Shaping a minibinder against a viral putative sulfotransferase domain

The binder covered a largely helical patch of its target, a putative sulfotransferase domain-containing protein from a viral metagenome. Isoleucines and tyrosines gave the patch a greasy character, with charged residues among them and a loop alongside. All structures here, and every verdict on binding, were computed rather than measured.

Target sequence: MSWAKYQMFSQLRKFEKILVTGPQRSGTTICAKMISEDTGHKLILEEVFGNSLESFSIIVRGEINFVIQCPAMNKYIHRFDDDITAIILMRRNVDDIIASEKRIAWEGTSELKRYGLSAGIIADIKYNYWNTYQKHKITNAFEIEYEDLAVHPLWVPKEERRNFTSRQIRLGE

Starting binder, 81 residues: MRPRLSEEGYKAVEEVAKMLKKKKNIKEALKILEKFSEEDGLDDEVKDLLERAKGANKEERIKLLYQALFHIVEVYILQAQ

The two are predicted to dock like this:
Amino acid sequence: MSWAKYQMFSQLRKFEKILVTGPQRSGTTICAKMISEDTGHKLILEEVFGNSLESFSIIVRGEINFVIQCPAMNKYIHRFDDDITAIILMRRNVDDIIASEKRIAWEGTSELKRYGLSAGIIADIKYNYWNTYQKHKITNAFEIEYEDLAVHPLWVPKEERRNFTSRQIRLGE
Amino acid sequence: MRPRLSEEGYKAVEEVAKMLKKKKNIKEALKILEKFSEEDGLDDEVKDLLERAKGANKEERIKLLYQALFHIVEVYILQAQ
Repeated sequence: MSWAKYQMFSQLRKFEKILVTGPQRSGTTICAKMISEDTGHKLILEEVFGNSLESFSIIVRGEINFVIQCPAMNKYIHRFDDDITAIILMRRNVDDIIASEKRIAWEGTSELKRYGLSAGIIADIKYNYWNTYQKHKITNAFEIEYEDLAVHPLWVPKEERRNFTSRQIRLGE
Repeated sequence: MRPRLSEEGYKAVEEVAKMLKKKKNIKEALKILEKFSEEDGLDDEVKDLLERAKGANKEERIKLLYQALFHIVEVYILQAQ
């Protein structure tokens, strides 16, 4: 099945570094996994560096031929721009981001909900920051629509995703 | 860990975000963030962005205010632990 993977993201193979960022719940994890499959690049998931810009920097400077899932680094991502790096913003319909956030078990305890600041407003702020400022500082900027991922061989419906992710995709982590 | 925002700070972020999206009342949006930044003691990055926005035209002001909002959201809301 490895040969079926090369179509959608194979052109990204030419980049030595692929940074996948975007708002939380916009599909950065699954997109990074699909890119890793299609390019053969090493997959680095957010839990490796967490929210640490320092740890993220060490990895990005010291590694090549990787795709890294880094939603927490969205604010700083343009600082890692160069000719060999692709920087990808995940876009997803904001109403679906809101629905995804409501589906997770802790939605009632989030400080954002306590004070009325929705995931939708946060996503809009992040997309407008990219649109008006950030993308213009990036040499190889790409936008991927979450809704377009459904044609990829690794795509599963959201209700089935946990089974697929927990067994087949997580082995490389 | 960075200080969390006041309740007034969360409301200011929401109000300003709506003003910027509509591209209306941008000078008022700036004043709202200036007051909130002072009251909540926000960092020099926010204060520098707001000072630059004072001297900017409308389009540049909107860009600078989105940069300030993103910094506030990331540093004082999402990464505050």

The binder made contact mainly through its first and fourth helices. Each candidate was compared with the reference, the best design up to that point.

The first candidate, Tyr66Ser with Leu69Tyr, was likely a large setback. In the reference, binder Tyr66 lay against target Asn128 and Leu69 against target Ile125. The candidate had no reliable pose, and the effects of shrinking one side chain and enlarging the other could not be separated.

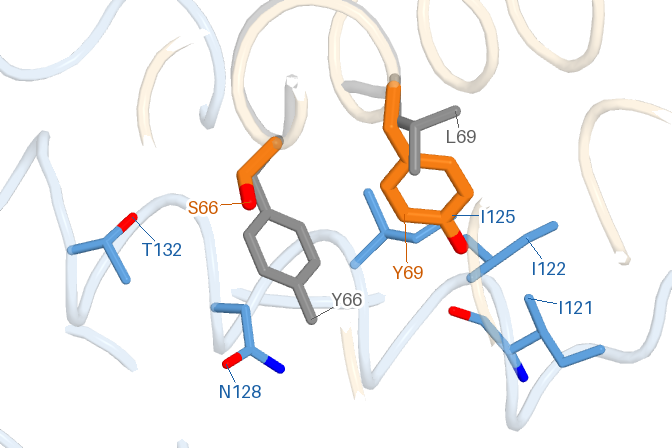
Tyr66Ser and Leu69Tyr laid onto the earlier design's pose near target Ile125 and Asn128, with old side chains gray, new ones orange and target residues blue. Dashes in these pictures mark polar contacts in a single prediction; some don't hold up in repeat predictions, and the text doesn't count them.

For Glu14Phe with His71Ile, the predicted outcome was a heavy loss. In the first helix, Phe14 kept the contact with target Ile121 and added Gly116 and Leu117. In the fourth, Ile71 only grazed target Lys75, where histidine had packed and formed a hydrogen bond. Binder Tyr10 and Ala17 also lost packing. Either swap could have been responsible.

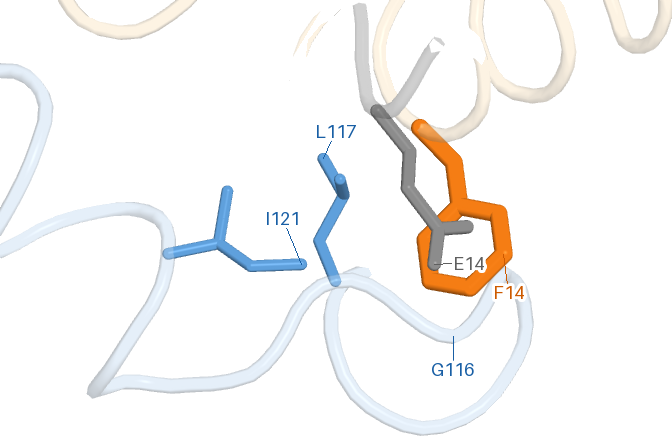
Glu14Phe with target Gly116, Leu117 and Ile121.

Introducing Glu74Leu brought a steep decline in predicted binding. Glu74, in the fourth helix, had rested on target Lys75 and formed a salt bridge with Lys126. Leucine gave no dependable pose, plausibly because it left those positive charges facing a nonpolar group.

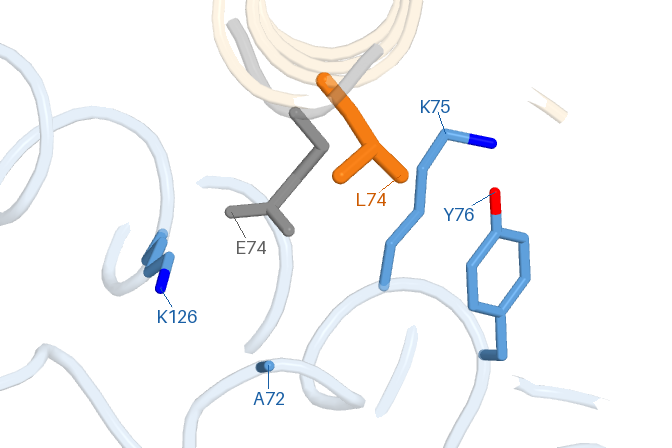
Glu74Leu with target Lys75, Tyr76 and Lys126.

Lys18Arg behaved in the model much like the reference and was not kept. Neither positive side chain touched the target steadily from this first-helix position. The hydrogen bond from binder His71 disappeared without evident cost.

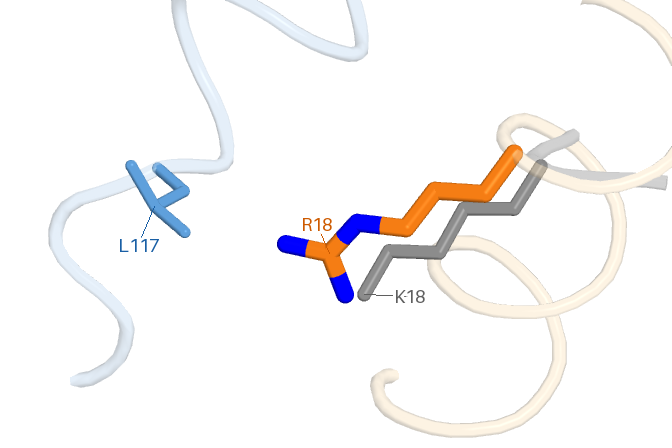
Lys18Arg with target Leu117.

Leu69Ala with Leu78Met was likely a major setback. Alanine hardly reached target Ile125, while Met78, farther along the fourth helix, settled on target Ile122, where leucine had made only glancing contacts nearby. Binder Tyr10 and Val13 lost their hold on target Leu117, although Ile77 gained one. Hollowing out position 69 may have hurt, but the pairing left this unproven.

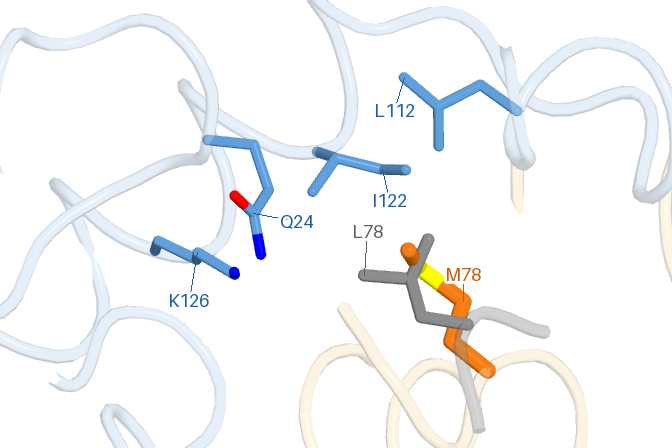
Leu78Met with target Leu112, Ile122 and Lys126.

The computed outcome for Leu69Phe alone was a large loss. Leucine's packing on target Ile125 gave way to an uncertain pose. Both side chains are hydrophobic, which suggested that the rigid ring was the wrong size or shape.

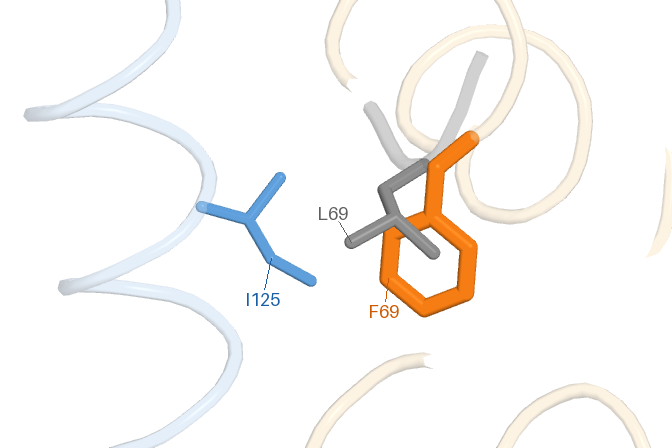
Leu69Phe with target Ile125.

Gln67Asn produced a decline in expected binding. From the fourth helix, glutamine had spanned target Tyr129 and Tyr133. Asparagine, one carbon shorter, touched only Tyr129, and binder Tyr10 also slipped off target Leu117.

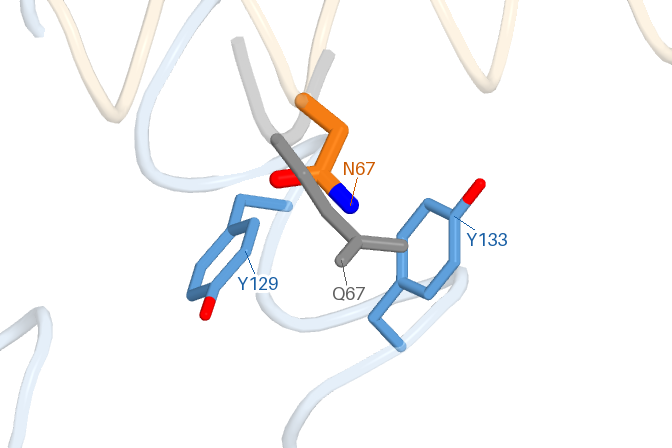
Gln67Asn with target Tyr129 and Tyr133.

Leu69Glu was modelled as a severely compromised binder. Glutamate still packed on target Ile125, but probably paid a price for holding a charge against a hydrocarbon surface. Binder Tyr10 again lost target Leu117, and new packing by binder Lys21 and Ile77 did not compensate.

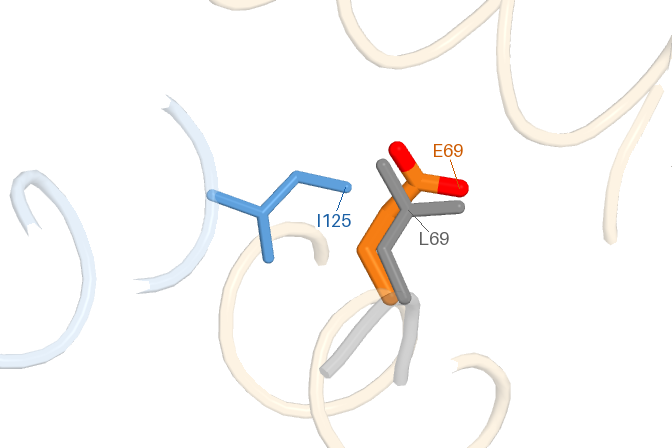
Leu69Glu with target Ile125.

Gln67Met was likely a setback. Methionine retained target Tyr129 but lost Tyr133, despite being long enough to stand in for glutamine. Length alone therefore seemed insufficient, and the shape or polarity of the amide may have mattered too.

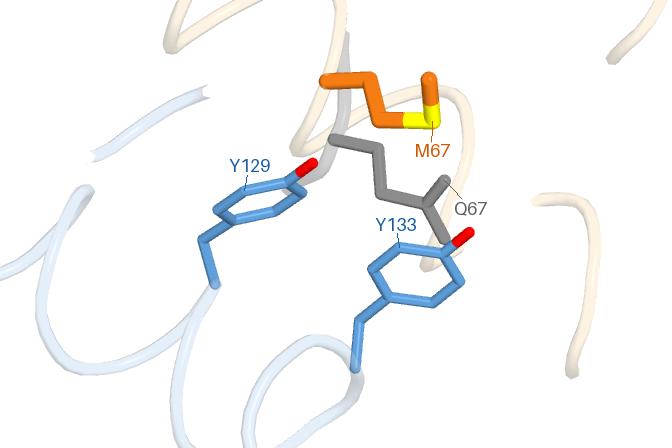
Gln67Met with target Tyr129 and Tyr133.

For Gln79Asn, the predicted outcome was a gain, and it became the reference. Near the end of the fourth helix, glutamine had brushed target Ala72 and Tyr76, whereas asparagine made no lasting contact. Binder Lys21 gained packing on target Asp124, but that had also happened in losing candidates, so the contacts did not explain the gain.

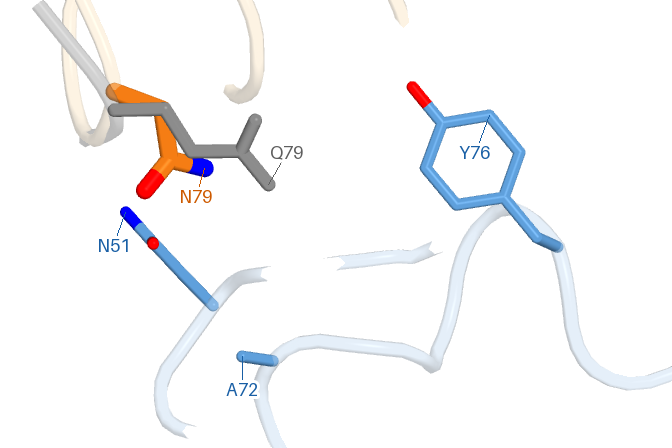
Gln79Asn with target Asn51, Ala72 and Tyr76.

Combining Tyr10Phe and Gln67Glu gave a sharp drop in predicted binding. In the first helix, Phe10 lacked tyrosine's hydroxyl but still packed on target Tyr115 and Leu117. Glu67 kept target Tyr129 and lost Tyr133, like the earlier replacements there. That pattern cast suspicion on position 67 without clearing Phe10.

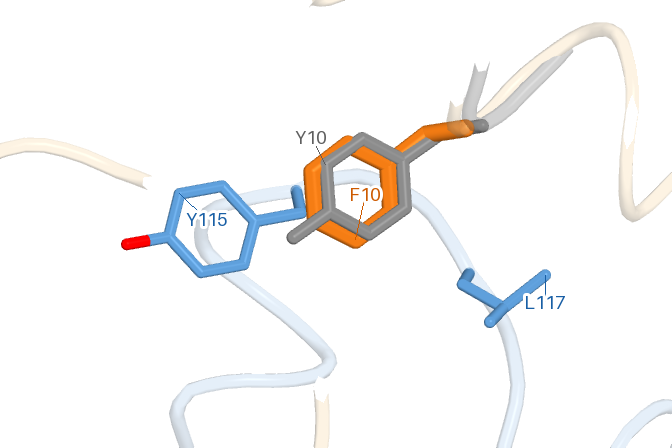
Tyr10Phe with target Tyr115 and Leu117.

Glu14Met behaved as a weaker binder in the model. Methionine touched target Gly116 instead of Ile121, and binder Lys21 lost its packing on target Asp124. A greasier side chain apparently offered no better fit here.

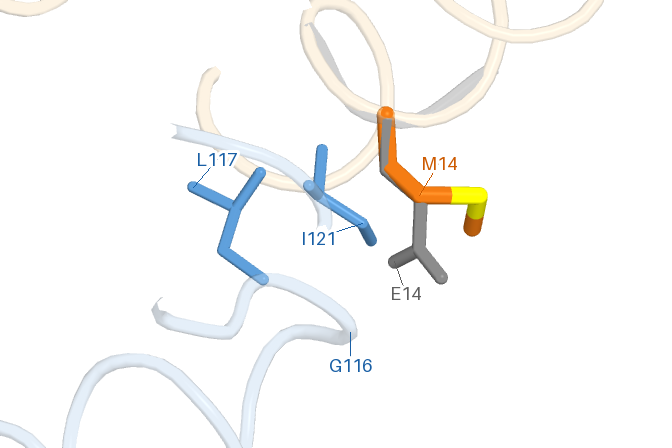
Glu14Met with target Gly116, Leu117 and Ile121.

Phe70Trp was likely a large setback. From the fourth helix, phenylalanine had nestled among target Asn74, Lys75, Lys126 and Tyr129. Tryptophan traded Asn74 for Ile125, while target Lys75 lost its salt bridge with binder Glu45 and its packing with binder His71. Binder Glu74 and Ile77 gained contacts, but the larger ring seemed to disturb the arrangement around Lys75.

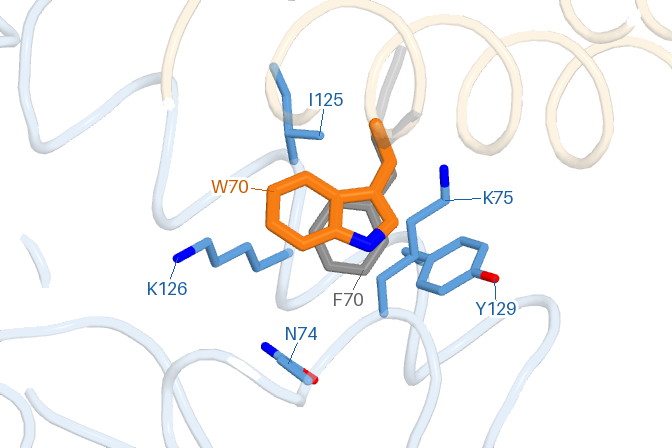
Phe70Trp with target Asn74, Lys75, Ile125, Lys126 and Tyr129.

The computed outcome for Arg4Trp was a loss. In the reference, this loop arginine only skimmed target Glu111, whereas tryptophan packed against it. The closer contact may have been worth less than a positive charge near that acidic residue.

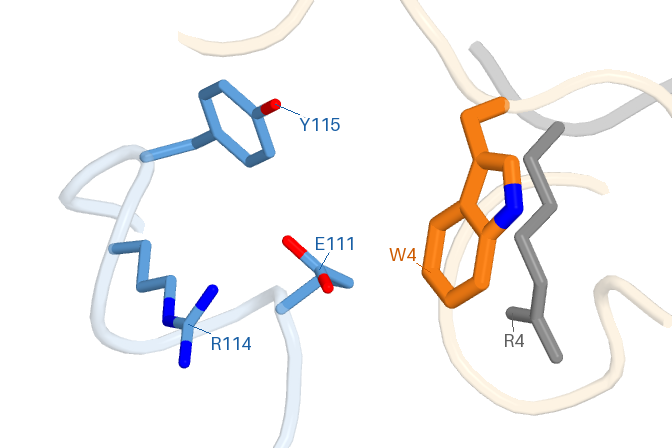
Arg4Trp with target Glu111, Arg114 and Tyr115.

Introducing Leu78Glu improved predicted binding, and the swap joined Gln79Asn in the reference. Leucine had only loosely approached its target neighbors, including Lys126, while glutamate formed a salt bridge with that lysine. Binder Glu74 also gained a salt bridge with target Lys75, along with packing and a hydrogen bond to Tyr76. Giving each lysine an acidic partner was a plausible source of the gain.

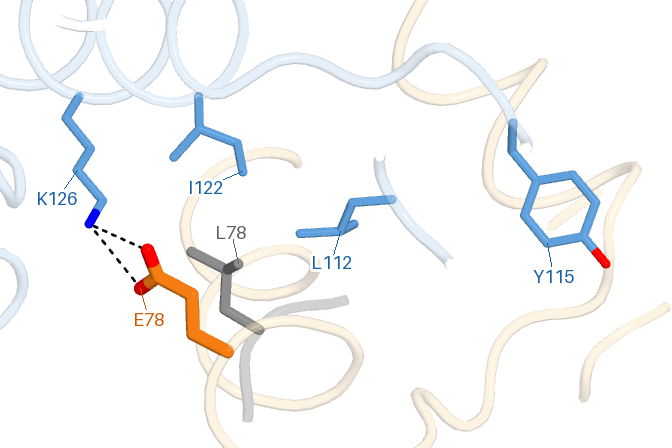
Leu78Glu with target Leu112, Tyr115, Ile122 and Lys126.

Lys18Phe with Leu69Phe was modelled as a much poorer binder. Binder Lys18 had just grazed target Ile121 and Leu69 had rested on Ile125, but the candidate had no trustworthy pose. Since Leu69Phe had already fared badly alone, this said little about Phe18.

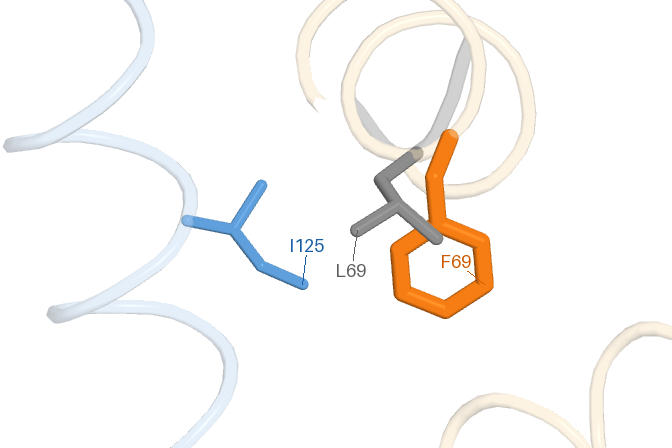
Leu69Phe with target Ile125.

Lys63Ser with Ile77Val was likely an improvement, and both fourth-helix swaps were kept. Lys63 had lain against target Thr132 and Tyr133; serine gave up Tyr133 but stayed on Thr132 and hydrogen-bonded to its backbone. Ile77 had scarcely met target Leu112 and Leu117, whereas valine packed on Tyr115 and Leu117. The smaller side chains may have let the helix sit closer, though neither could be credited alone.

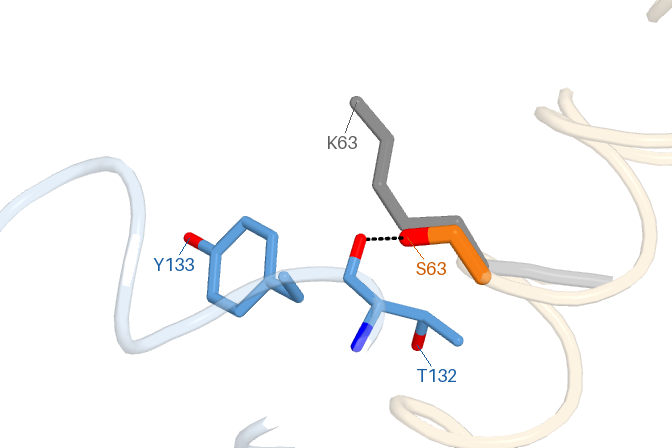
Lys63Ser with target Thr132 and Tyr133.

That candidate was the best overall. Carrying Lys63Ser, Ile77Val, Leu78Glu and Gln79Asn, it was predicted to bind far better than the start, with a confidently modelled interface.

Final binder: MRPRLSEEGYKAVEEVAKMLKKKKNIKEALKILEKFSEEDGLDDEVKDLLERAKGANKEERISLLYQALFHIVEVYVENAQ

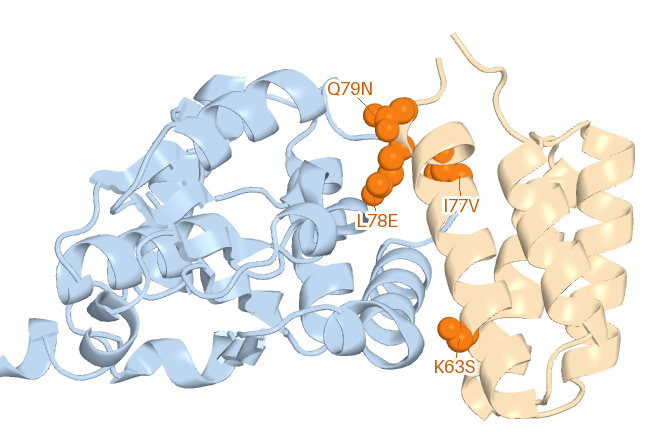
The final complex, with the target pale blue, the binder pale orange and side chains that differ from the start as orange spheres.

The predictions favored a closely fitted core on the binder's fourth helix: Leu69 on target Ile125, Phe70 between target Lys75 and Tyr129, and Gln67 spanning target Tyr129 and Tyr133. Binder Tyr66 and Val73 extended this packing. Around the core, they favored glutamates at binder positions 74 and 78 near target Lys75 and Lys126, the small Ser63 and Val77 as a pair, and Asn79 for unclear reasons. The first helix covered target Tyr115, Leu117, Ile121 and Ile125 through Tyr10, Val13, Glu14 and Ala17, while its Lys21 paired with target Asp124.

The predictions argued against a ring or a negative charge at binder position 69, a larger ring at 70, any of the tested replacements for Gln67, and trading the charges at 4, 14 or 74 for hydrophobic groups. On this surface, they rewarded matching size and charge more than adding bulk or contacts.